Researcher: The target is spectinomycin 9-adenylyltransferase from Bacillales: MDTQMVLDQTVELFKEELHDNLIGIYLHGSLAMGCFHPEGSDIDLIIVAAEKLSHDHMRRLVEKIMALEDTMANRQGLELSLVLESSLKELVYPPLFELHYSAFHRERYLTDDHYICGGFADADLVAHYTVIYHRGIVLYGKPIREVFMPVDRQHYVQAILNDVEHAVQDIAGSPTYYTLNLCRVLYYLKENVVSSKKEGGEWGLCVLPSEYHSIIERALDAYRQGDQSHVDSVPDELIPFAKYMLEEIHRVLD

The starting design is a 65-residue minibinder: MKTIEESAEELIERYQEKAKAAGKSELDAKFAKPVRRFLRIYQAADEEKKEILRDMFNSLVNIYL

Co-folded model of the target and the binder:
Amino acid sequence: MDTQMVLDQTVELFKEELHDNLIGIYLHGSLAMGCFHPEGSDIDLIIVAAEKLSHDHMRRLVEKIMALEDTMANRQGLELSLVLESSLKELVYPPLFELHYSAFHRERYLTDDHYICGGFADADLVAHYTVIYHRGIVLYGKPIREVFMPVDRQHYVQAILNDVEHAVQDIAGSPTYYTLNLCRVLYYLKENVVSSKKEGGEWGLCVLPSEYHSIIERALDAYRQGDQSHVDSVPDELIPFAKYMLEEIHRVLD
Amino acid sequence: MKTIEESAEELIERYQEKAKAAGKSELDAKFAKPVRRFLRIYQAADEEKKEILRDMFNSLVNIYL
């Protein structure tokens, strides 16, 4: 099933289940920013409802979400959070969510018909809200500016720093992910641009020392092709890059 | 008795070892990120919700280990 058909079926699923309770459905992540890859990218959504759902209703939603995910080709996954419109109007930090679904939770949802990941606060949602506010796409419902507010810069900064804090330890195992995210974070800190990983890497090629350009170019090539396992960067060059980028990030934060 | 933070880092390390042995680079970031996100949800929760989240985490660990 192609990506547009998955989006259309997702919209119909939530319209059928929520009716007048559905405020809107908002796309973020790589697909919203024009750099989606079918083999490696999830479809990232925020669902906004007017009123809380019952536990039984949330179970029905999750079961239908998993059934839809089973029809998806190319190993795409859905990542979504359902939140209340009221929580977006008076944004408390960290933000509350009613329901979360992702591949990480799928086996638990399948093996326990009472399991719901919801009713908690999640600081990472501020990054999703910030991306929606600047780069999001309305799939259904109210315009973004009627539903979402600007997030405090400090909270967005903390959320994107969380993505890179283990980079020195982990970059050798995930060179594309960390290389591009380090660029994306520094790009935001220096220029206030909410960017994709691809755009971050492209910025890095323009402004970072030339000794790091081959690392960034290899990460961009792997990202375009979606085959992360075929990008070979020597750990000896990756760790100095991660250290350099974290030093630059911390310097700008000081 | 390990803290939830210690258990989560052990889970990430063991998954990273399995991924490297299988020749699957980049999989550790896709696994580590949701584990660390869950930890942040846990750390922000009050004590009543922390108890619920510990039970949820333990069941997720049993699935992946």
């Amino acid at each position: 099933m192609d990506t547009q058909m998955v989006l259309d079926q997702t919209v119909e699923l939530f319209k059928e289940e929520l009716h007048d309770n559905l405020i809107g459905i908002y796309l973020h992540g790589s697909l919203a920013m024009g750099c989606f890859h079918p083999e490696g990218s999830d479809i990232d959504l925020i669902i906004v409802a007017a009123e809380k759902l019952s536990h039984d209703h949330m179970r029905r939603l999750v079961e239908k979400i998993m059934a839809l995910e089973d029809t998806m080709a190319n190993r795409q996954g859905l990542e979504l959070s359902l939140v209340l419109e009221s929580s977006l109007k008076e944004l408390v930090y960290p933000p509350l969510f009613e329901l979360h679904y992702s591949a990480f939770h799928r086996e638990r949802y399948l093996t326990d018909d009472h399991y719901i990941c919801g009713g908690f606060a999640d600081a990472d949602l501020v990054a999703h809200y910030t991306v929606i506010y600047h780069r999001g796409i309305v799939l259904y419902g109210k315009p973004i500016r009627e539903v979402f507010m600007p997030v405090d810069r400090q909270h967005y900064v903390q959320a994107i720093l969380n993505d890179v804090e283990h980079a020195v330890q982990d970059i050798a195992g995930s060179p594309t992910y960390y290389t591009l995210n380090l660029c994306r974070v520094l790009y935001y800190l220096k220029e206030n641009v909410v960017s994709s990983k691809k755009e971050g890497g492209e910025w890095g090629l323009c402004v970072l020392p030339s000794e790091y350009h081959s690392i960034i170019e290899r990460a961009l090539d792997a990202y375009r092709q979606g085959d992360q396992s075929h990008v070979d960067s020597v750990p000896d060059e990756l760790i100095p890059f991660a250290k350099y980028m974290l030093e630059e990030i911390h310097r700008v934060l000081d | 008795m390990k803290t939830i933070e210690e258990s989560a880092e052990e889970l990430i390390e063991r998954y990273q070892e399995k991924a490297k042995a299988a020749g699957k680079s980049e999989l550790d970031a896709k696994f580590a990120k949701p584990v660390r996100r869950f930890l942040r949800i846990y750390q922000a929760a009050d004590e009543e919700k922390k108890e619920i989240l510990r039970d949820m985490f333990n069941s997720l660990v049993n699935i992946y280990l």

What does the site look like?

Modeller: The target offers aromatic side chains (F97, F104, Y115, F120), acidic ones (E79, D122, D124, D170), the basic R108 and a loop around S174. The binder meets them mainly with helices 2 and 3. All structures and effects here come from comparing computed predictions, not from measurement.

Researcher: The first step makes R36->K, K49->R, M56->Q and I63->V. What happens?

Modeller: On the target, R36 pairs with D170, K49 touches F120, M56 lies across Y115, C117 and F120, and I63 meets E107 and R108. Predicted affinity holds level, so the parent sequence, meaning the best design so far, stays. K36 trades its salt bridge for a hydrogen bond to target H166, while R49 and Q56 bond to the target backbone. These may offset the packing that Q56 and V63 lose.

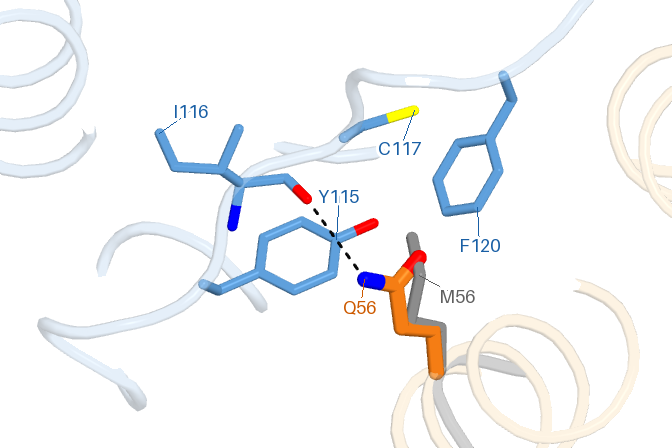
M56->Q near target Y115, C117 and F120, with the old side chain gray, the new one orange and target residues blue. Each close-up shows one of several predicted models, with close polar atoms joined by dashes; the text counts only contacts that most of the models share.

Researcher: What about D28->Y, K33->E, P34->T and I41->M?

Modeller: D28 hydrogen-bonds to target S174, K33 grazes D163, P34 touches F104, and I41 sits among F97, F120 and D122. The prediction is about even, and nothing is kept. T34 and M41 preserve the old contacts, and Y28 bonds to target D170, perhaps balancing repulsion between E33 and target D163.

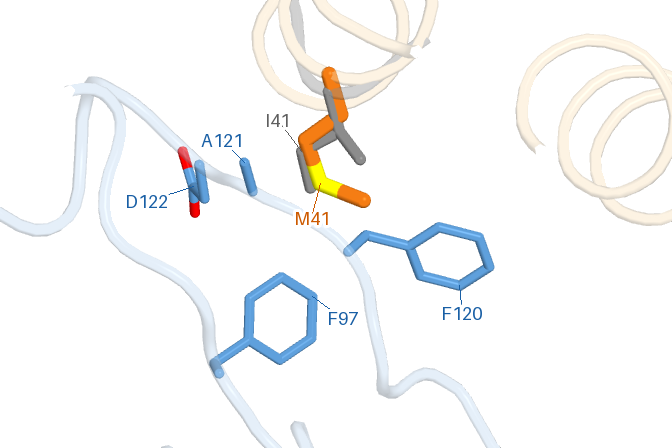
I41->M among target F97, F120 and D122.

Researcher: And S25->N alone?

Modeller: S25, in helix 2, only brushes target G173 and S229. The predicted effect is neutral, so serine stays. N25 rests against target G173 and V231 and makes a backbone hydrogen bond to S174, so added contacts need not bring a gain.

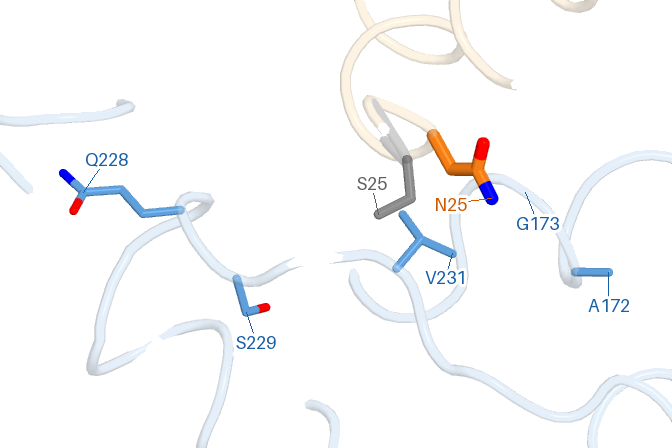
S25->N beside target G173, S229 and V231.

Researcher: What does I41->A do?

Modeller: I41 reaches from helix 2 to target F97, F120 and D122. The variant is expected to be a weaker binder and is dropped. Alanine reaches only F120, and binder I52 loses contact with that ring. Since methionine is tolerated, the position probably needs hydrophobic bulk more than one exact shape.

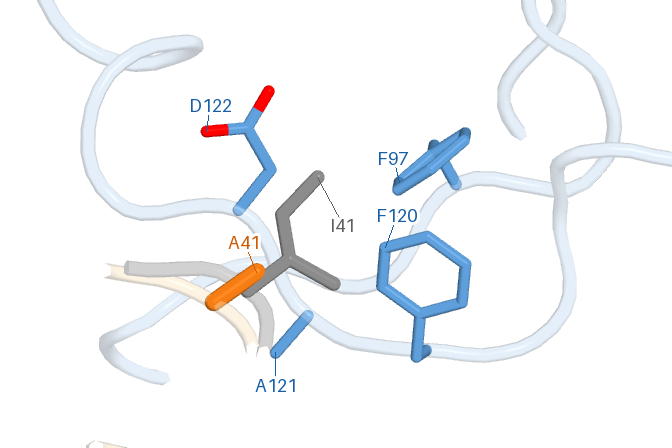
I41->A with target F97, F120 and D122.

Researcher: How about I52->Q?

Modeller: I52, in helix 3, leans on target F120. Predicted binding is essentially unchanged, and the parent sequence stands. Glutamine touches the same ring, suggesting that this contact does not require a fully nonpolar side chain.

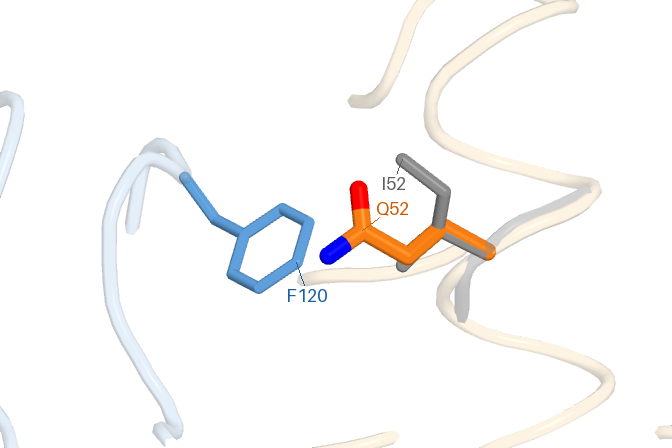
I52->Q next to target F120.

Researcher: What follows from R40->T, L53->W, M56->Y and Y64->W?

Modeller: R40 forms a salt bridge with target D124, L53 and M56 cover target F120, and Y64 touches target F104 and bonds to its backbone. Predicted affinity falls sharply, and the set is discarded. The new rings still find the target, but T40 has no lasting contact and W64 lacks the hydrogen bond. Lost polar anchors or crowding could be responsible, and no single mutation can be blamed.

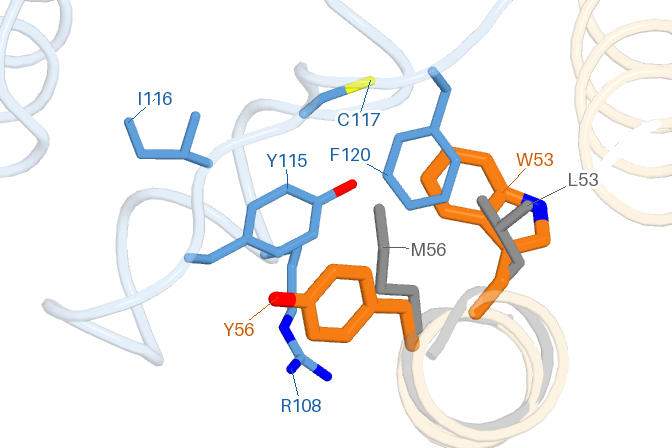
M56->Y and L53->W near target R108, Y115, C117 and F120.

Researcher: And E26->L, R37->E, K49->G and M56->R?

Modeller: E26 bonds to the target backbone at T176 and Y177, R37 bridges target E79 and D122, and K49 and M56 touch F120. This variant comes out far behind in the prediction and is dropped. It has no reliable placement, so its contacts are unknown. Repulsion is plausible, since E37 would face target acids and R56 would lie near target R108.

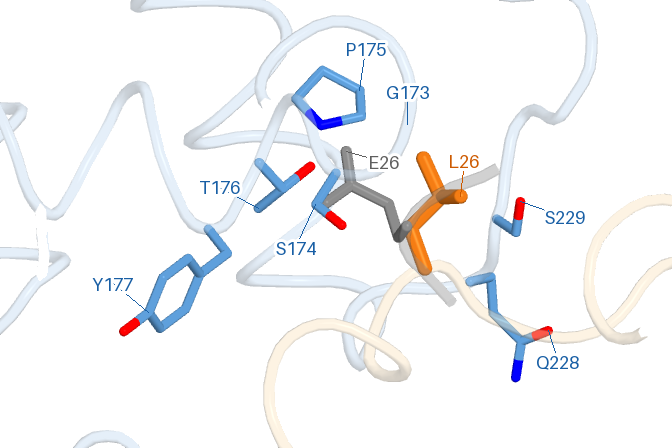
E26->L near target S174, T176 and Y177.

Researcher: What about L60->M?

Modeller: L60, in helix 3, touches target F104. The mutation is predicted to boost binding and enters the parent sequence. Methionine keeps that contact and also reaches target H105 and R108, probably because its longer, flexible chain can follow the surface of that helix.

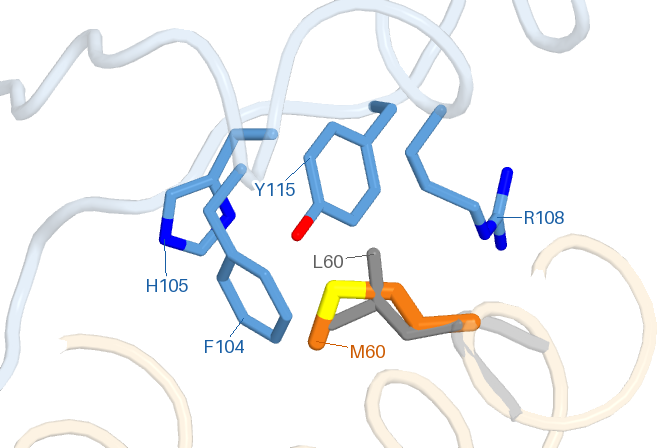
L60->M with target F104, H105 and R108.

Researcher: How do A29->S, R37->V, A44->Q and I52->V fare?

Modeller: A29 rests on target Y177, R37 pairs with E79 and D122, A44 skims P94, and I52 touches F120. The predicted effect is strongly negative, so none is kept. The binder's position is too uncertain to read contacts from. Valine cannot bond to the target's acids through its side chain, a possible cause, though the other mutations may contribute.

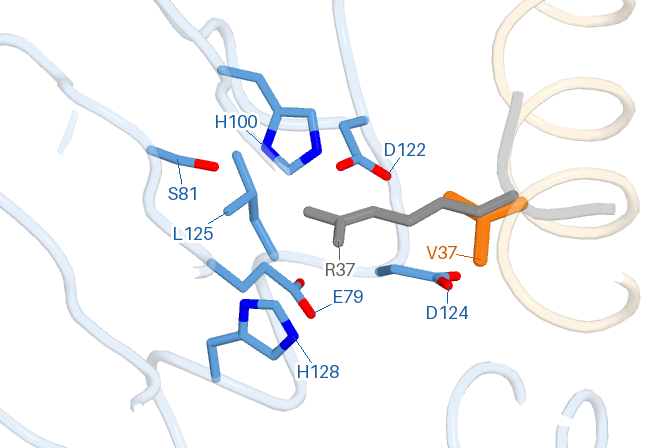
R37->V, laid onto the earlier design's pose, near target E79, D122 and D124.

Researcher: What about Q16->S, M56->D, M60->D and I63->Q?

Modeller: Q16, in helix 1, bonds to target D170. M56 covers target Y115, C117 and F120, M60 spans F104, H105 and R108, and I63 meets E107 and R108. The prediction is roughly a tie, leaving the parent sequence in place. S16 and Q63 disengage, but both aspartates meet target R108, D56 through a salt bridge. Charge pairing may compensate for the lost packing.

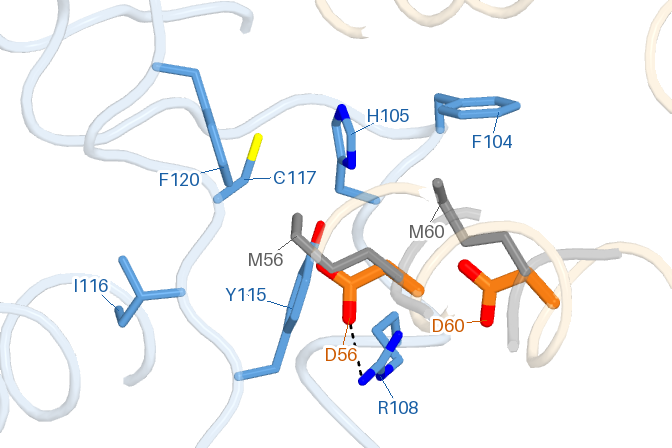
M56->D and M60->D near target F104, R108 and Y115.

Researcher: And M56->G by itself?

Modeller: That removes the side chain lying over target Y115, C117 and F120. It is predicted to diminish binding, so methionine remains. Glycine makes only a backbone hydrogen bond to target R108. Glutamine and aspartate both still touch Y115, so the cost may come from leaving that patch bare, or from glycine loosening helix 3.

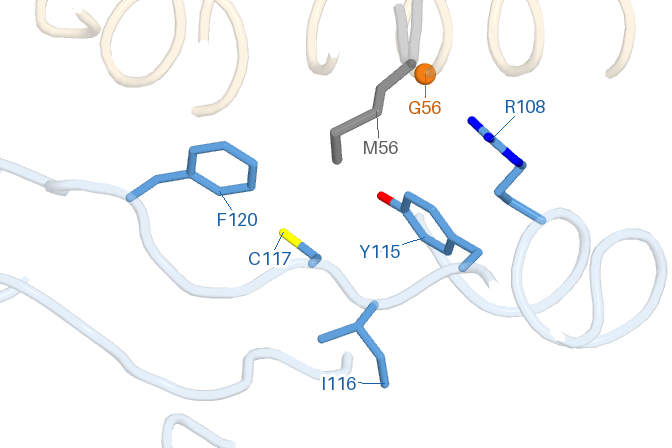
M56->G with target R108, Y115, C117 and F120.

Researcher: What happens with Q16->K, D28->A, P34->Q and F38->L?

Modeller: Q16 bonds to target D170, while D28 sits near that same acid and bonds to S174. P34 touches target F104, and F38 touches H105. Predicted affinity rises, and this becomes the parent sequence. K16 forms a salt bridge with D170, A28 leaves the interface, Q34 keeps F104, and L38 hardly reaches it. Better charge matching around D170 may help, as may removing a proline from helix 2, but the contributions cannot be separated.

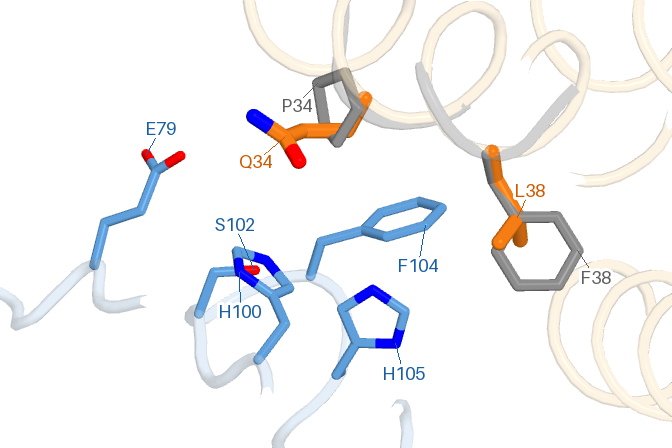
P34->Q and F38->L near target F104 and H105.

Researcher: What does S25->D do?

Modeller: S25 now makes a backbone hydrogen bond to target S174. The variant draws level in the prediction and is not adopted. Aspartate keeps that bond, which fits an interaction that depends little on the side chain.

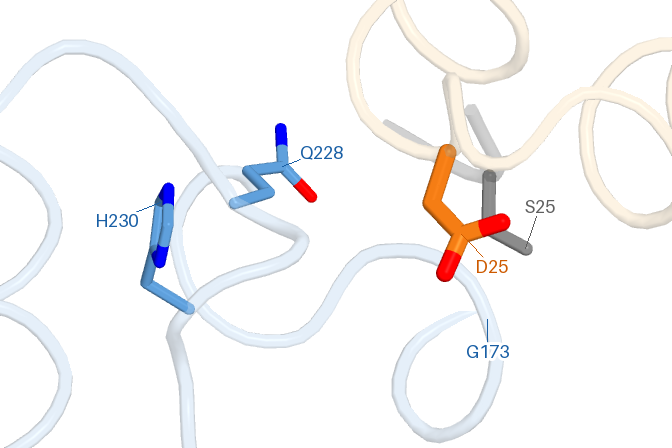
S25->D near target G173, Q228 and H230.

Researcher: And K16->R?

Modeller: K16 pairs with target D170. Expected binding is much the same, so lysine stays. Arginine forms the same salt bridge, and either positive side chain seems to serve.

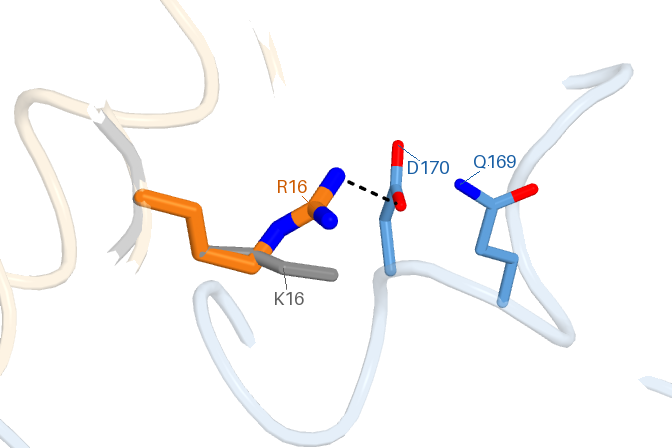
K16->R beside target Q169 and D170.

Researcher: How about R36->L?

Modeller: In this parent sequence, R36 lies against target H166 without its earlier bridge to D170. The predicted effect is negligible, and arginine is retained. Leucine only grazes H166, suggesting that this contact contributes little.

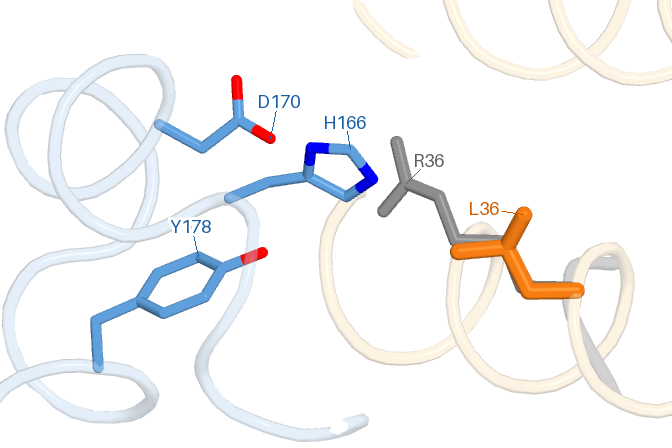
R36->L near target H166, D170 and Y178.

Researcher: And R37->N?

Modeller: R37 forms salt bridges with target E79 and D122 and touches D124. Predicted affinity hardly moves, and the parent sequence stands. Asparagine hydrogen-bonds to D122 and D124. A hydrogen-bond donor may therefore suffice here, something neither the glutamate nor the valine side chain offers, although those appear only alongside other mutations.

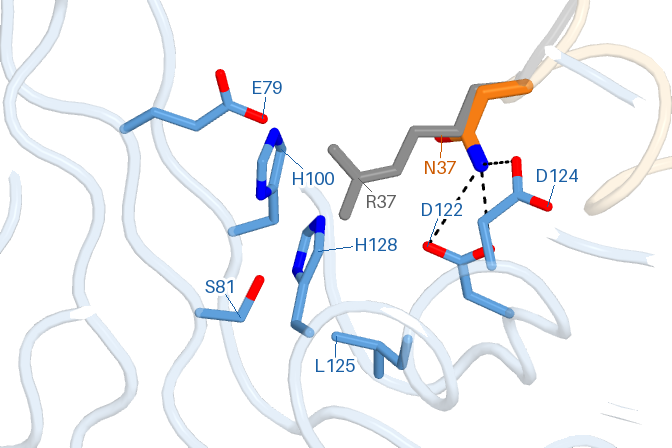
R37->N among target E79, D122 and D124.

Researcher: Which design is best overall?

Modeller: The one carrying Q16->K, D28->A, P34->Q, F38->L and L60->M. It is expected to be a stronger binder than the start, and its interface is predicted with confidence: MKTIEESAEELIERYKEKAKAAGKSELAAKFAKQVRRLLRIYQAADEEKKEILRDMFNSMVNIYL

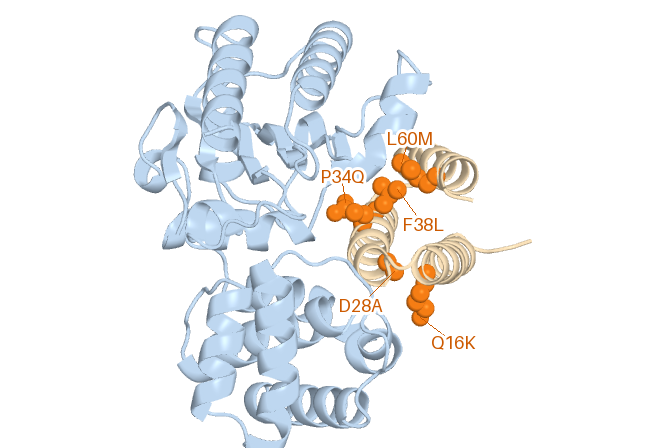
The whole final complex, with the target pale blue, the binder pale orange and side chains that differ from the start as orange spheres.

Researcher: So what does this target want from a binder?

Modeller: The predictions favor flexible or branched hydrophobic side chains over its aromatic patches. That means isoleucine or methionine at binder position 41, against target F97 and F120, and methionine over leucine at 60, against F104 and H105. Binder position 56 favors a side chain that reaches target Y115, and aspartates at 56 and 60, facing R108, are tolerated in combination.

The target's acids appear to want positive charges or hydrogen-bond donors: lysine or arginine at binder position 16, arginine or asparagine at 37, and probably arginine at 40. Binder positions 25, 36 and 52 accept the substitutions tried.

The predictions argue against shrinking binder I41 to alanine or M56 to glycine. Less certainly, because the evidence comes from combined mutations, they disfavor acidic or nonpolar residues at 37, an acid at 28, several bulkier aromatics together on helix 3, and losing the hydrogen bonds from E26 and Y64 to the target backbone.